Engineer: A helical proline sits at the heart of this site on bacterial 6-carboxy-5,6,7,8-tetrahydropterin synthase, and the binder facing it is a nanobody. Numbering runs sequentially along each chain, without an antibody scheme.

The target is: MSLSTTSEIRVTRVVDFCAAHRYHSDALSEEENARLFGKCHRPHGHGHNYRLEVTVGGPVDPITGMVINLADLDRILREQVIDQLDHSFLNHDIDHFAAVVPTTENIVLWLVDMLEPVLGAIGVSLRHLRLHESDTLFAEVEL

The starting nanobody is: QVQLQESGGGLVQAGGSLRLSCAASGNILSGRSMGWYRQAPGKEREFVAAILGNGNTVYADSVKGRFTISRDNAKNTVYLQMNSLKPEDTAVYYCASFRLNYWGQGTQVTVSS

Predicted complex (target, then binder):
Amino acid sequence: MSLSTTSEIRVTRVVDFCAAHRYHSDALSEEENARLFGKCHRPHGHGHNYRLEVTVGGPVDPITGMVINLADLDRILREQVIDQLDHSFLNHDIDHFAAVVPTTENIVLWLVDMLEPVLGAIGVSLRHLRLHESDTLFAEVEL
Amino acid sequence: QVQLQESGGGLVQAGGSLRLSCAASGNILSGRSMGWYRQAPGKEREFVAAILGNGNTVYADSVKGRFTISRDNAKNTVYLQMNSLKPEDTAVYYCASFRLNYWGQGTQVTVSS
Repeated sequence: MSLSTTSEIRVTRVVDFCAAHRYHSDALSEEENARLFGKCHRPHGHGHNYRLEVTVGGPVDPITGMVINLADLDRILREQVIDQLDHSFLNHDIDHFAAVVPTTENIVLWLVDMLEPVLGAIGVSLRHLRLHESDTLFAEVEL
Repeated sequence: QVQLQESGGGLVQAGGSLRLSCAASGNILSGRSMGWYRQAPGKEREFVAAILGNGNTVYADSVKGRFTISRDNAKNTVYLQMNSLKPEDTAVYYCASFRLNYWGQGTQVTVSS
């Protein structure tokens, strides 16, 4: 087997979406919520233009020359990310975020949970996610 | 800690059915994606089915229409209903939690022709 057919190559796809959220925890008093979350606790929410970098890994197929068909990757990202999160209010539109504070970190963890099985079904591995909440703030996970 | 325990495997004739169960310690299944993989002798482990945190299901092409994954959050258990079994379905079946990378011990399914 050659290095190019058995070595892992990573491919990254970038998608954008916007969403609104609010930081609130039922485990905290109202005073604690206000103190800890500040402006992020305002009751009507606030929003961000998110950028998501999705990195998948696998061997290069010796016939097609691809790690993954990009049309399939784009469909998966549309169905699992864009169709669910874009133009949403996370706390109200996503059942998970009714109980879990929708921080950048927690959104990344939710994305791992939503993407990894679907990518596994087509034989590729999720290796890295980076979610930018702004140009200067992101959370990421290596897998 | 968290443990996953599979049960329900066995020997069955082709065309028959089995239901696998995966019980988890603690309440880790609520809101989590859970799945099943299988590994036949001499082959790599392959994806079978998953139930996502939002309740949507995903299946490998080889099992679509024959297998159904479901969950019972009250029992902290995920199920794999396997119908119309074929000899090619013979494998050790593993339950998995994707985010936490937990794997069970596996349960043997043997489908005789």

Analyst: That proline is target P117, surrounded by binder F47, A50, L52 and F98. Nearby, binder S33 hydrogen-bonds to target D113. All the structures and binding effects we discuss are computed, not measured.

Engineer: What happens with G31L in CDR1 and N101R in CDR3?

Analyst: Binder G31 only grazes target H96 and D113, and N101 has no steady partner. Predicted binding is improved, and both substitutions stay. L31 rests against target D95 and H96, while R101 forms a salt bridge with target E116 and touches L143. Added packing, charge pairing or both could be responsible.

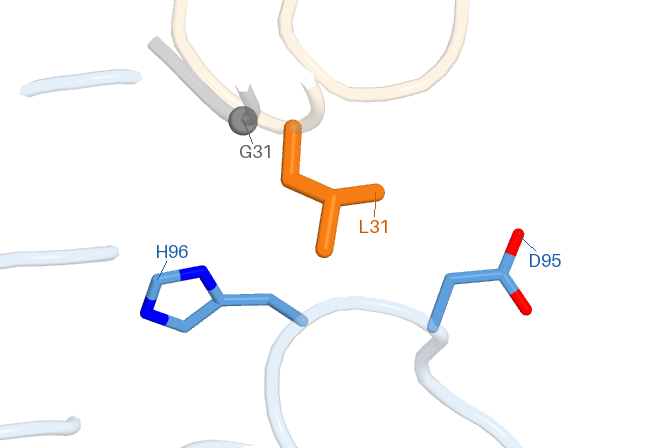
G31L is shown near target D95 and H96, with the old side chain gray, the new one orange and target residues blue. The close-ups each come from a single predicted structure, whose polar contacts are dashed; the discussion ignores those that don't recur across predictions.

Engineer: And V58F in CDR2?

Analyst: Binder V58 lies against target V118. This mutant's predicted binding is greatly reduced, so valine stays. No reliable pose emerges, though the ring may be too bulky for this spot.

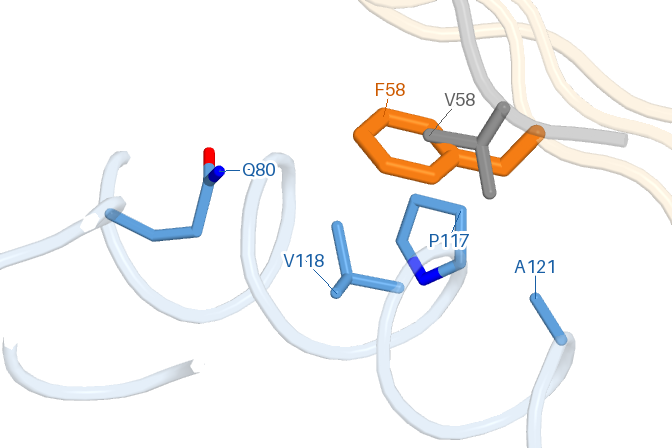
V58F is shown with target Q80, P117, V118 and A121.

Engineer: What about R32Y in CDR1?

Analyst: Binder R32 hardly reaches target D113. The substitution improves predicted binding and is kept. Y32 settles against target H96, suggesting that an aromatic ring suits the histidine. Binder L31 trades its contact with target D95 for a backbone hydrogen bond to H96, and binder N54 gains a hydrogen bond to target Q84.

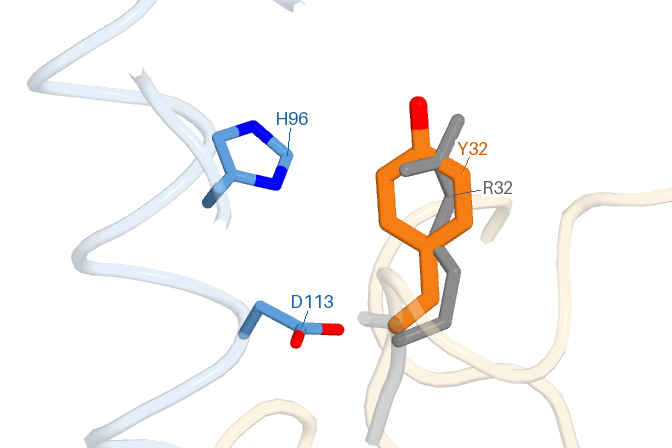
R32Y appears beside target H96 and D113.

Engineer: How does M34L in CDR1 fare with F98Y in CDR3?

Analyst: Binder M34 makes no lasting target contact, and F98 touches target P117. Predicted binding is improved, so both join the best design so far. Y98 covers target E116 and P117, L34 stays off the interface, and binder R101 leaves target L143. This mutant cannot separate the two effects.

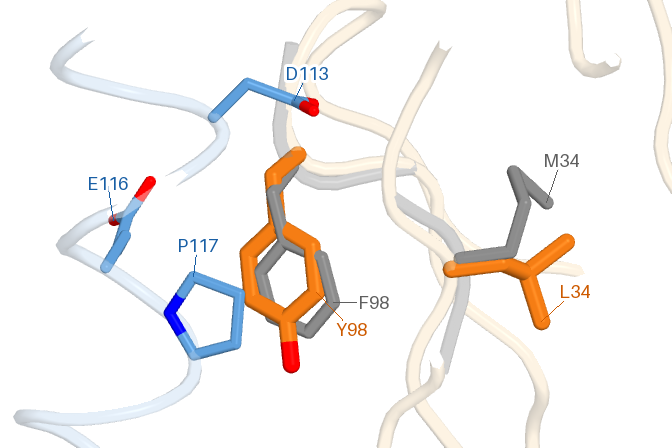
F98Y and M34L are shown with target D113, E116 and P117.

Engineer: Suppose we make L31G and Y32R.

Analyst: Both current residues touch target H96, and binder Y32 now meets target D113 too. Predicted binding is greatly reduced. G31 only skims the target, R32 lies against D113, and binder S33 loses hydrogen bonds to that aspartate. Packing around the histidine probably helps hold CDR1 in place.

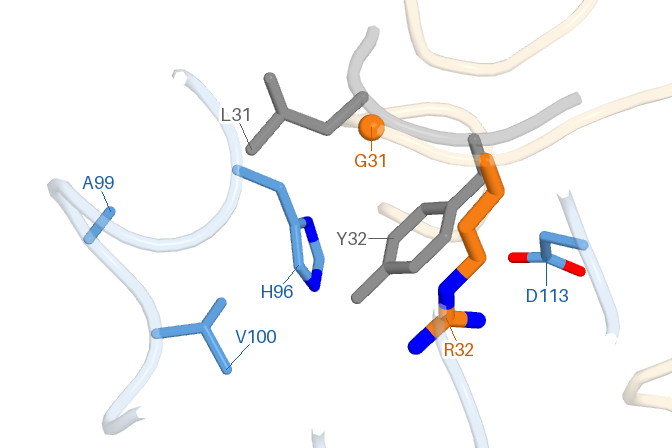
Y32R and L31G appear with target H96, A99, V100 and D113.

Engineer: What if Y32R comes with R99L in CDR3?

Analyst: Binder Y32 contacts target H96 and D113, while R99 brushes target L109 and D113. The pair reduces predicted binding. L99 sits more closely on those last two, but R32 makes only faint contact and binder L31 slips off target H96. The cost plausibly lies in CDR1.

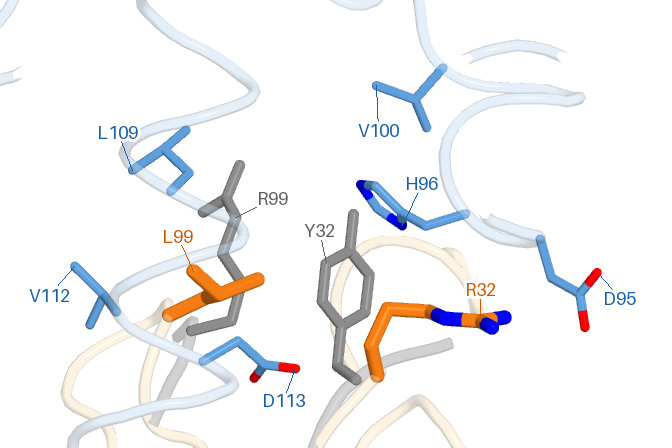
Y32R and R99L are shown with target H96, L109, V112 and D113.

Engineer: How about V58Y with Y98I?

Analyst: Binder V58 touches target V118, and Y98 spans target E116 and P117. Predicted binding is sharply reduced. Y58 adds contact with P117, but I98 loses it. Despite new hydrogen bonds elsewhere, including binder Y37 to target E116, the R101 salt bridge disappears. Either substitution might disturb the fit along the helix.

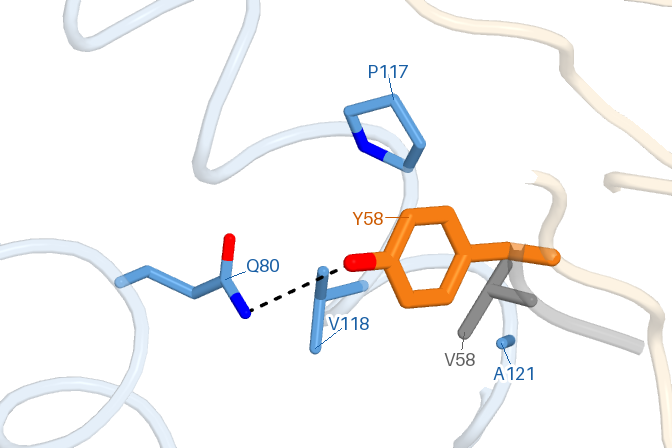
V58Y appears with target Q80, P117, V118 and A121.

Engineer: And Y32Q with Y98N?

Analyst: Binder Y32 lies on target H96 and D113, and Y98 on target E116 and P117. Here predicted binding is reduced. Q32 merely grazes D113, and N98 keeps only E116. Small amides seem unable to replace the rings' broad faces against histidine and proline.

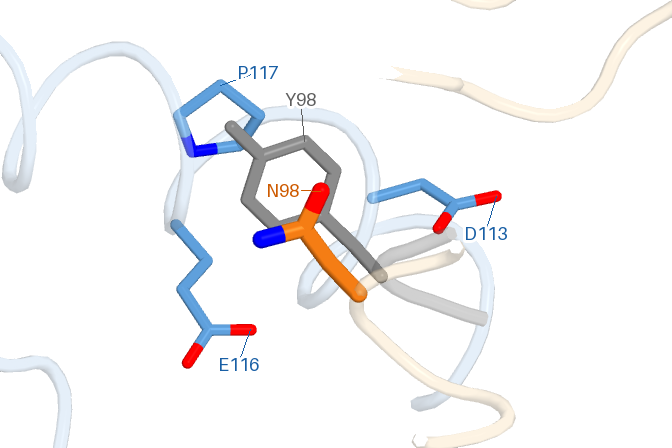
Y98N is shown beside target D113, E116 and P117.

Engineer: What do L31M and, in CDR2, L52F do?

Analyst: Binder L31 touches target H96, and L52 sits against target M114 and P117. Predicted binding is greatly reduced. Without a dependable pose, contacts cannot explain why, although crowding by phenylalanine is possible.

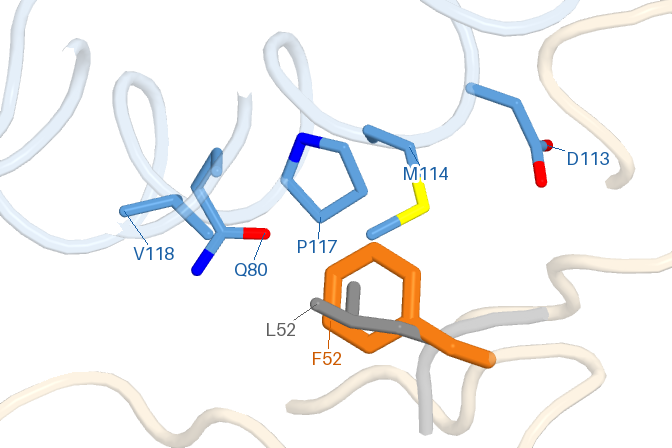
L52F appears with target Q80, D113, M114, P117 and V118.

Engineer: What about R99A alone?

Analyst: Binder R99 has only glancing contact with target L109 and D113. Predicted binding is essentially unchanged, and the best design so far keeps arginine. A99 meets target V112 and D113, while binder L31 loses target H96. The long side chain apparently adds little in this setting.

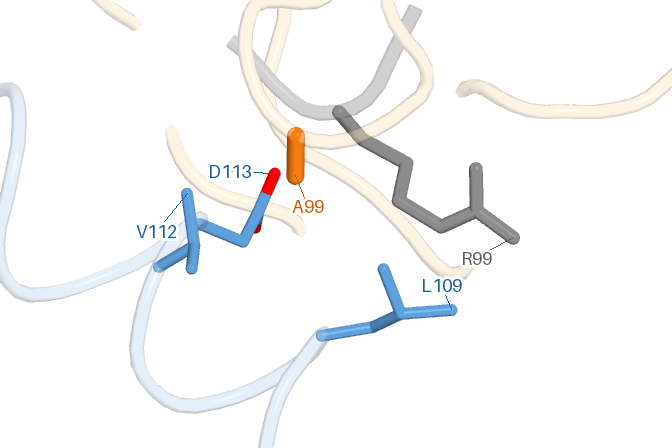
R99A is shown with target L109, V112 and D113.

Engineer: How do L31T and Y98F fare together?

Analyst: Binder L31 leans on target H96, and Y98 on target E116 and P117. They improve predicted binding, and both carry forward. T31 touches target D95 and H96 and hydrogen-bonds to the histidine, while F98 keeps the tyrosine's contacts. Binder Y32 leaves target D113, but binder R99 gains hydrogen bonds to H96 and, through its backbone, D113. Threonine's small polar side chain may suit this polar patch, though its effect is not isolated.

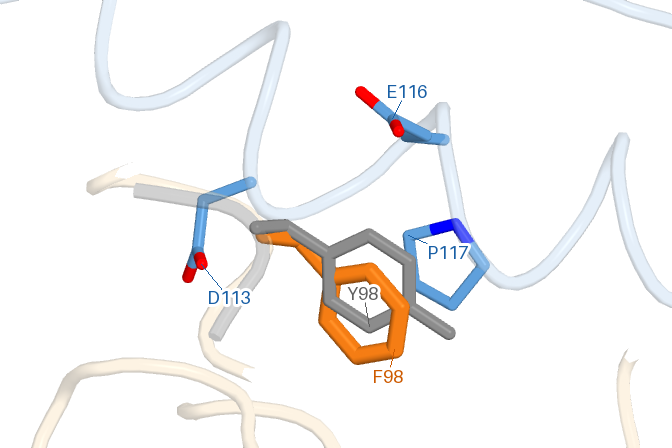
Y98F appears beside target D113, E116 and P117.

Engineer: And L29V with T31L, both in CDR1?

Analyst: Binder L29 skims target H96 and V100, while T31 engages target D95 and H96. Predicted binding is reduced. V29 has no steady contact, and L31 offers only a backbone hydrogen bond to H96. That fits a preference for threonine, but shortening residue 29 may also matter.

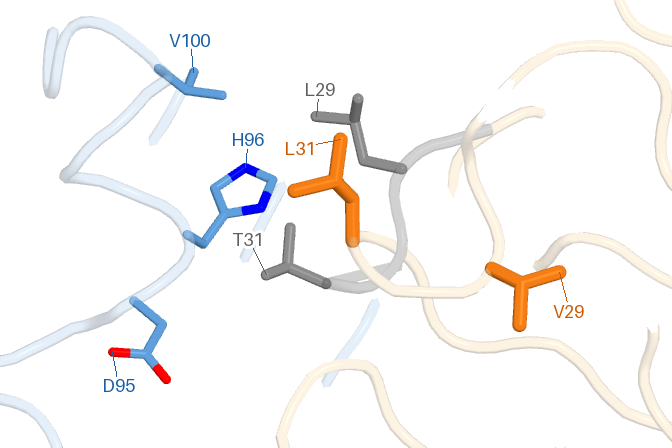
T31L and L29V are shown with target D95, H96 and V100.

Engineer: What comes of T31Y with L52M?

Analyst: Binder T31 touches target D95 and hydrogen-bonds to H96, and L52 rests on target P117. This combination reduces predicted binding. Y31 meets target H96 and V100 without that bond, and M52 shifts to target M114. Binder R99 gains a salt bridge to target D113, but binder Y32 and R99 lose their hold on H96, and S33 loses a hydrogen bond. Disruption of that network is a likely cause.

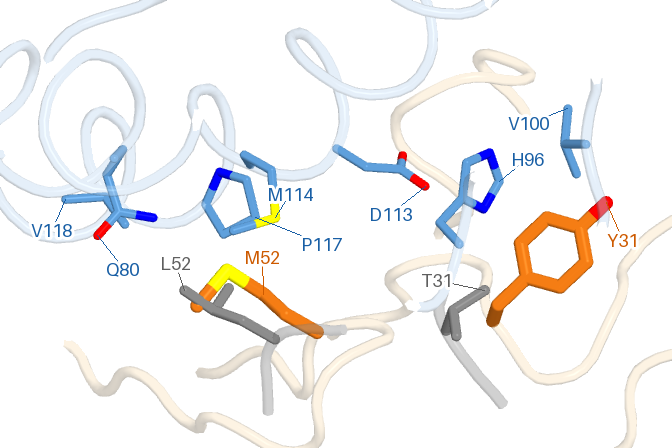
T31Y and L52M appear with target H96, V100, M114 and P117.

Engineer: Suppose CDR3 takes R99L and R101W.

Analyst: Binder R99 hydrogen-bonds to target H96 and D113 and touches L109, while R101 pairs with target E116 and touches L143. Predicted binding is greatly reduced. L99 keeps all but the H96 bond, and W101 lies on target V141 and L143 with no salt bridge. Hydrophobic contact seems a poor exchange for those polar interactions.

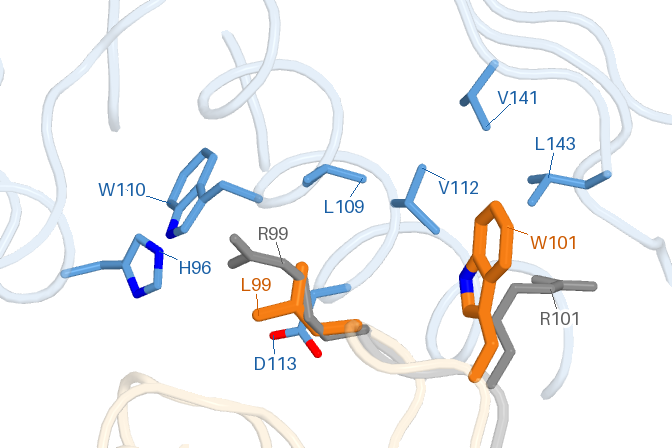
R99L and R101W are shown with target H96, L109, D113, V141 and L143.

Engineer: What about A50I in CDR2 with F98Y?

Analyst: Both binder residues touch target P117, and F98 also meets target E116. Predicted binding is strongly reduced, with no trustworthy pose. Since earlier designs accommodate Y98, the likelier cause is isoleucine crowding the proline.

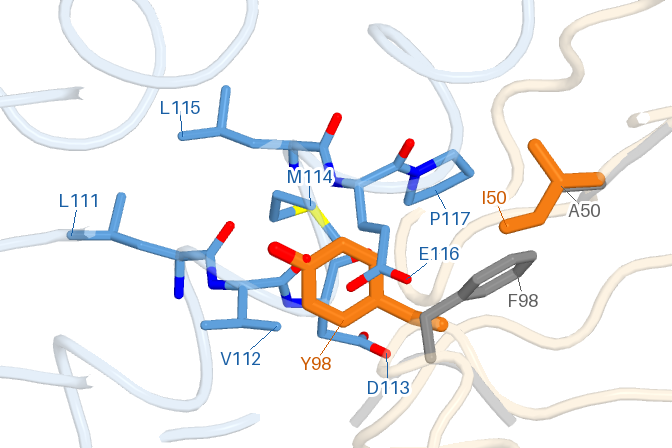
F98Y and A50I are laid onto the earlier design's pose, near target D113, M114, E116 and P117.

Engineer: And L34M by itself?

Analyst: Binder L34 has no steady target partner. Restoring methionine reduces predicted binding, so leucine stays. M34 has no partner either, but binder R99 loses its hydrogen bond to target H96. Leucine may act indirectly by supporting the loops.

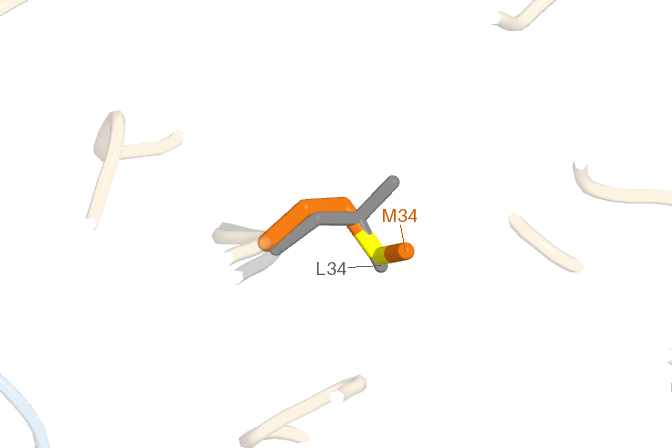
L34M is shown with no target residue close enough to draw.

Engineer: What does V58Y do alone?

Analyst: Binder V58 sits against target V118. With tyrosine, predicted binding is reduced, even though Y58 keeps that contact and hydrogen-bonds to target Q80. The contacts don't explain the loss, but together with V58F it suggests that rings fit poorly here.

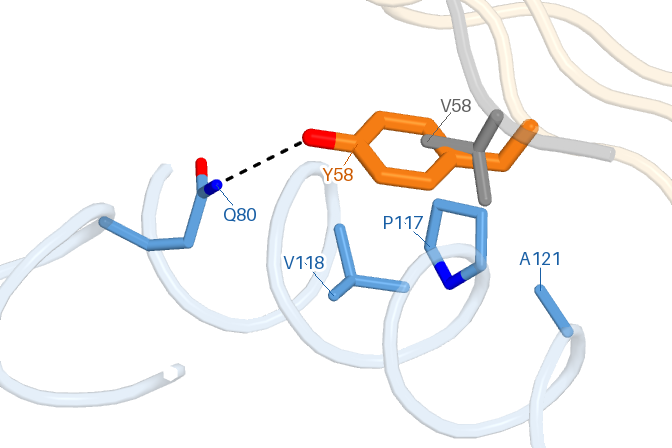
V58Y is shown near target Q80, P117, V118 and A121.

Engineer: Which design comes out best overall?

Analyst: The one carrying G31T, R32Y, M34L and N101R, whose predicted binding is greatly improved over the start, with a confidently modelled interface.

Its sequence is: QVQLQESGGGLVQAGGSLRLSCAASGNILSTYSLGWYRQAPGKEREFVAAILGNGNTVYADSVKGRFTISRDNAKNTVYLQMNSLKPEDTAVYYCASFRLRYWGQGTQVTVSS

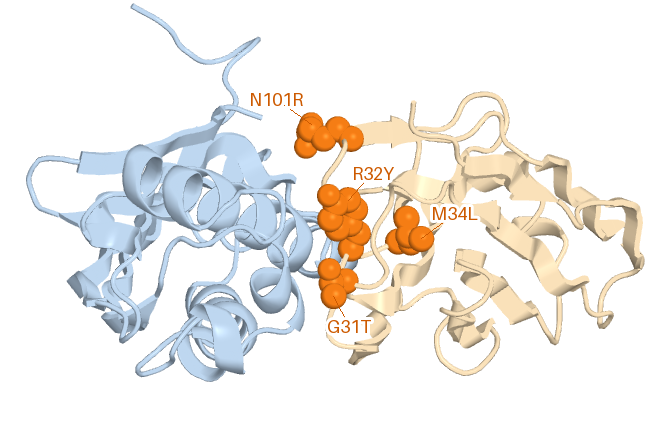
The whole final complex shows the target in pale blue and the binder in pale orange, with side chains that differ from the start as orange spheres.

Engineer: So what does this target want from a binder?

Analyst: The predictions favor a close hydrophobic fit around target P117 and V118, made by binder framework F47, small A50, aliphatic L52 and V58, and an aromatic ring at 98. Around target H96 they favor a small hydrogen-bonding residue at binder 31 and tyrosine at 32, with leucine at 34 away from the interface. Binder S33 supplies hydrogen bonds to target D113, and R101 a positive charge for target E116. Binder R99 links target H96 and D113, although alanine does about as well in an earlier design.

They argue against rings at binder 58 and methionine at 34. Judging from paired substitutions only, it also seems best to avoid extra bulk at 50 or 52, losing the ring at 98, and trading both CDR3 arginines for hydrophobic side chains.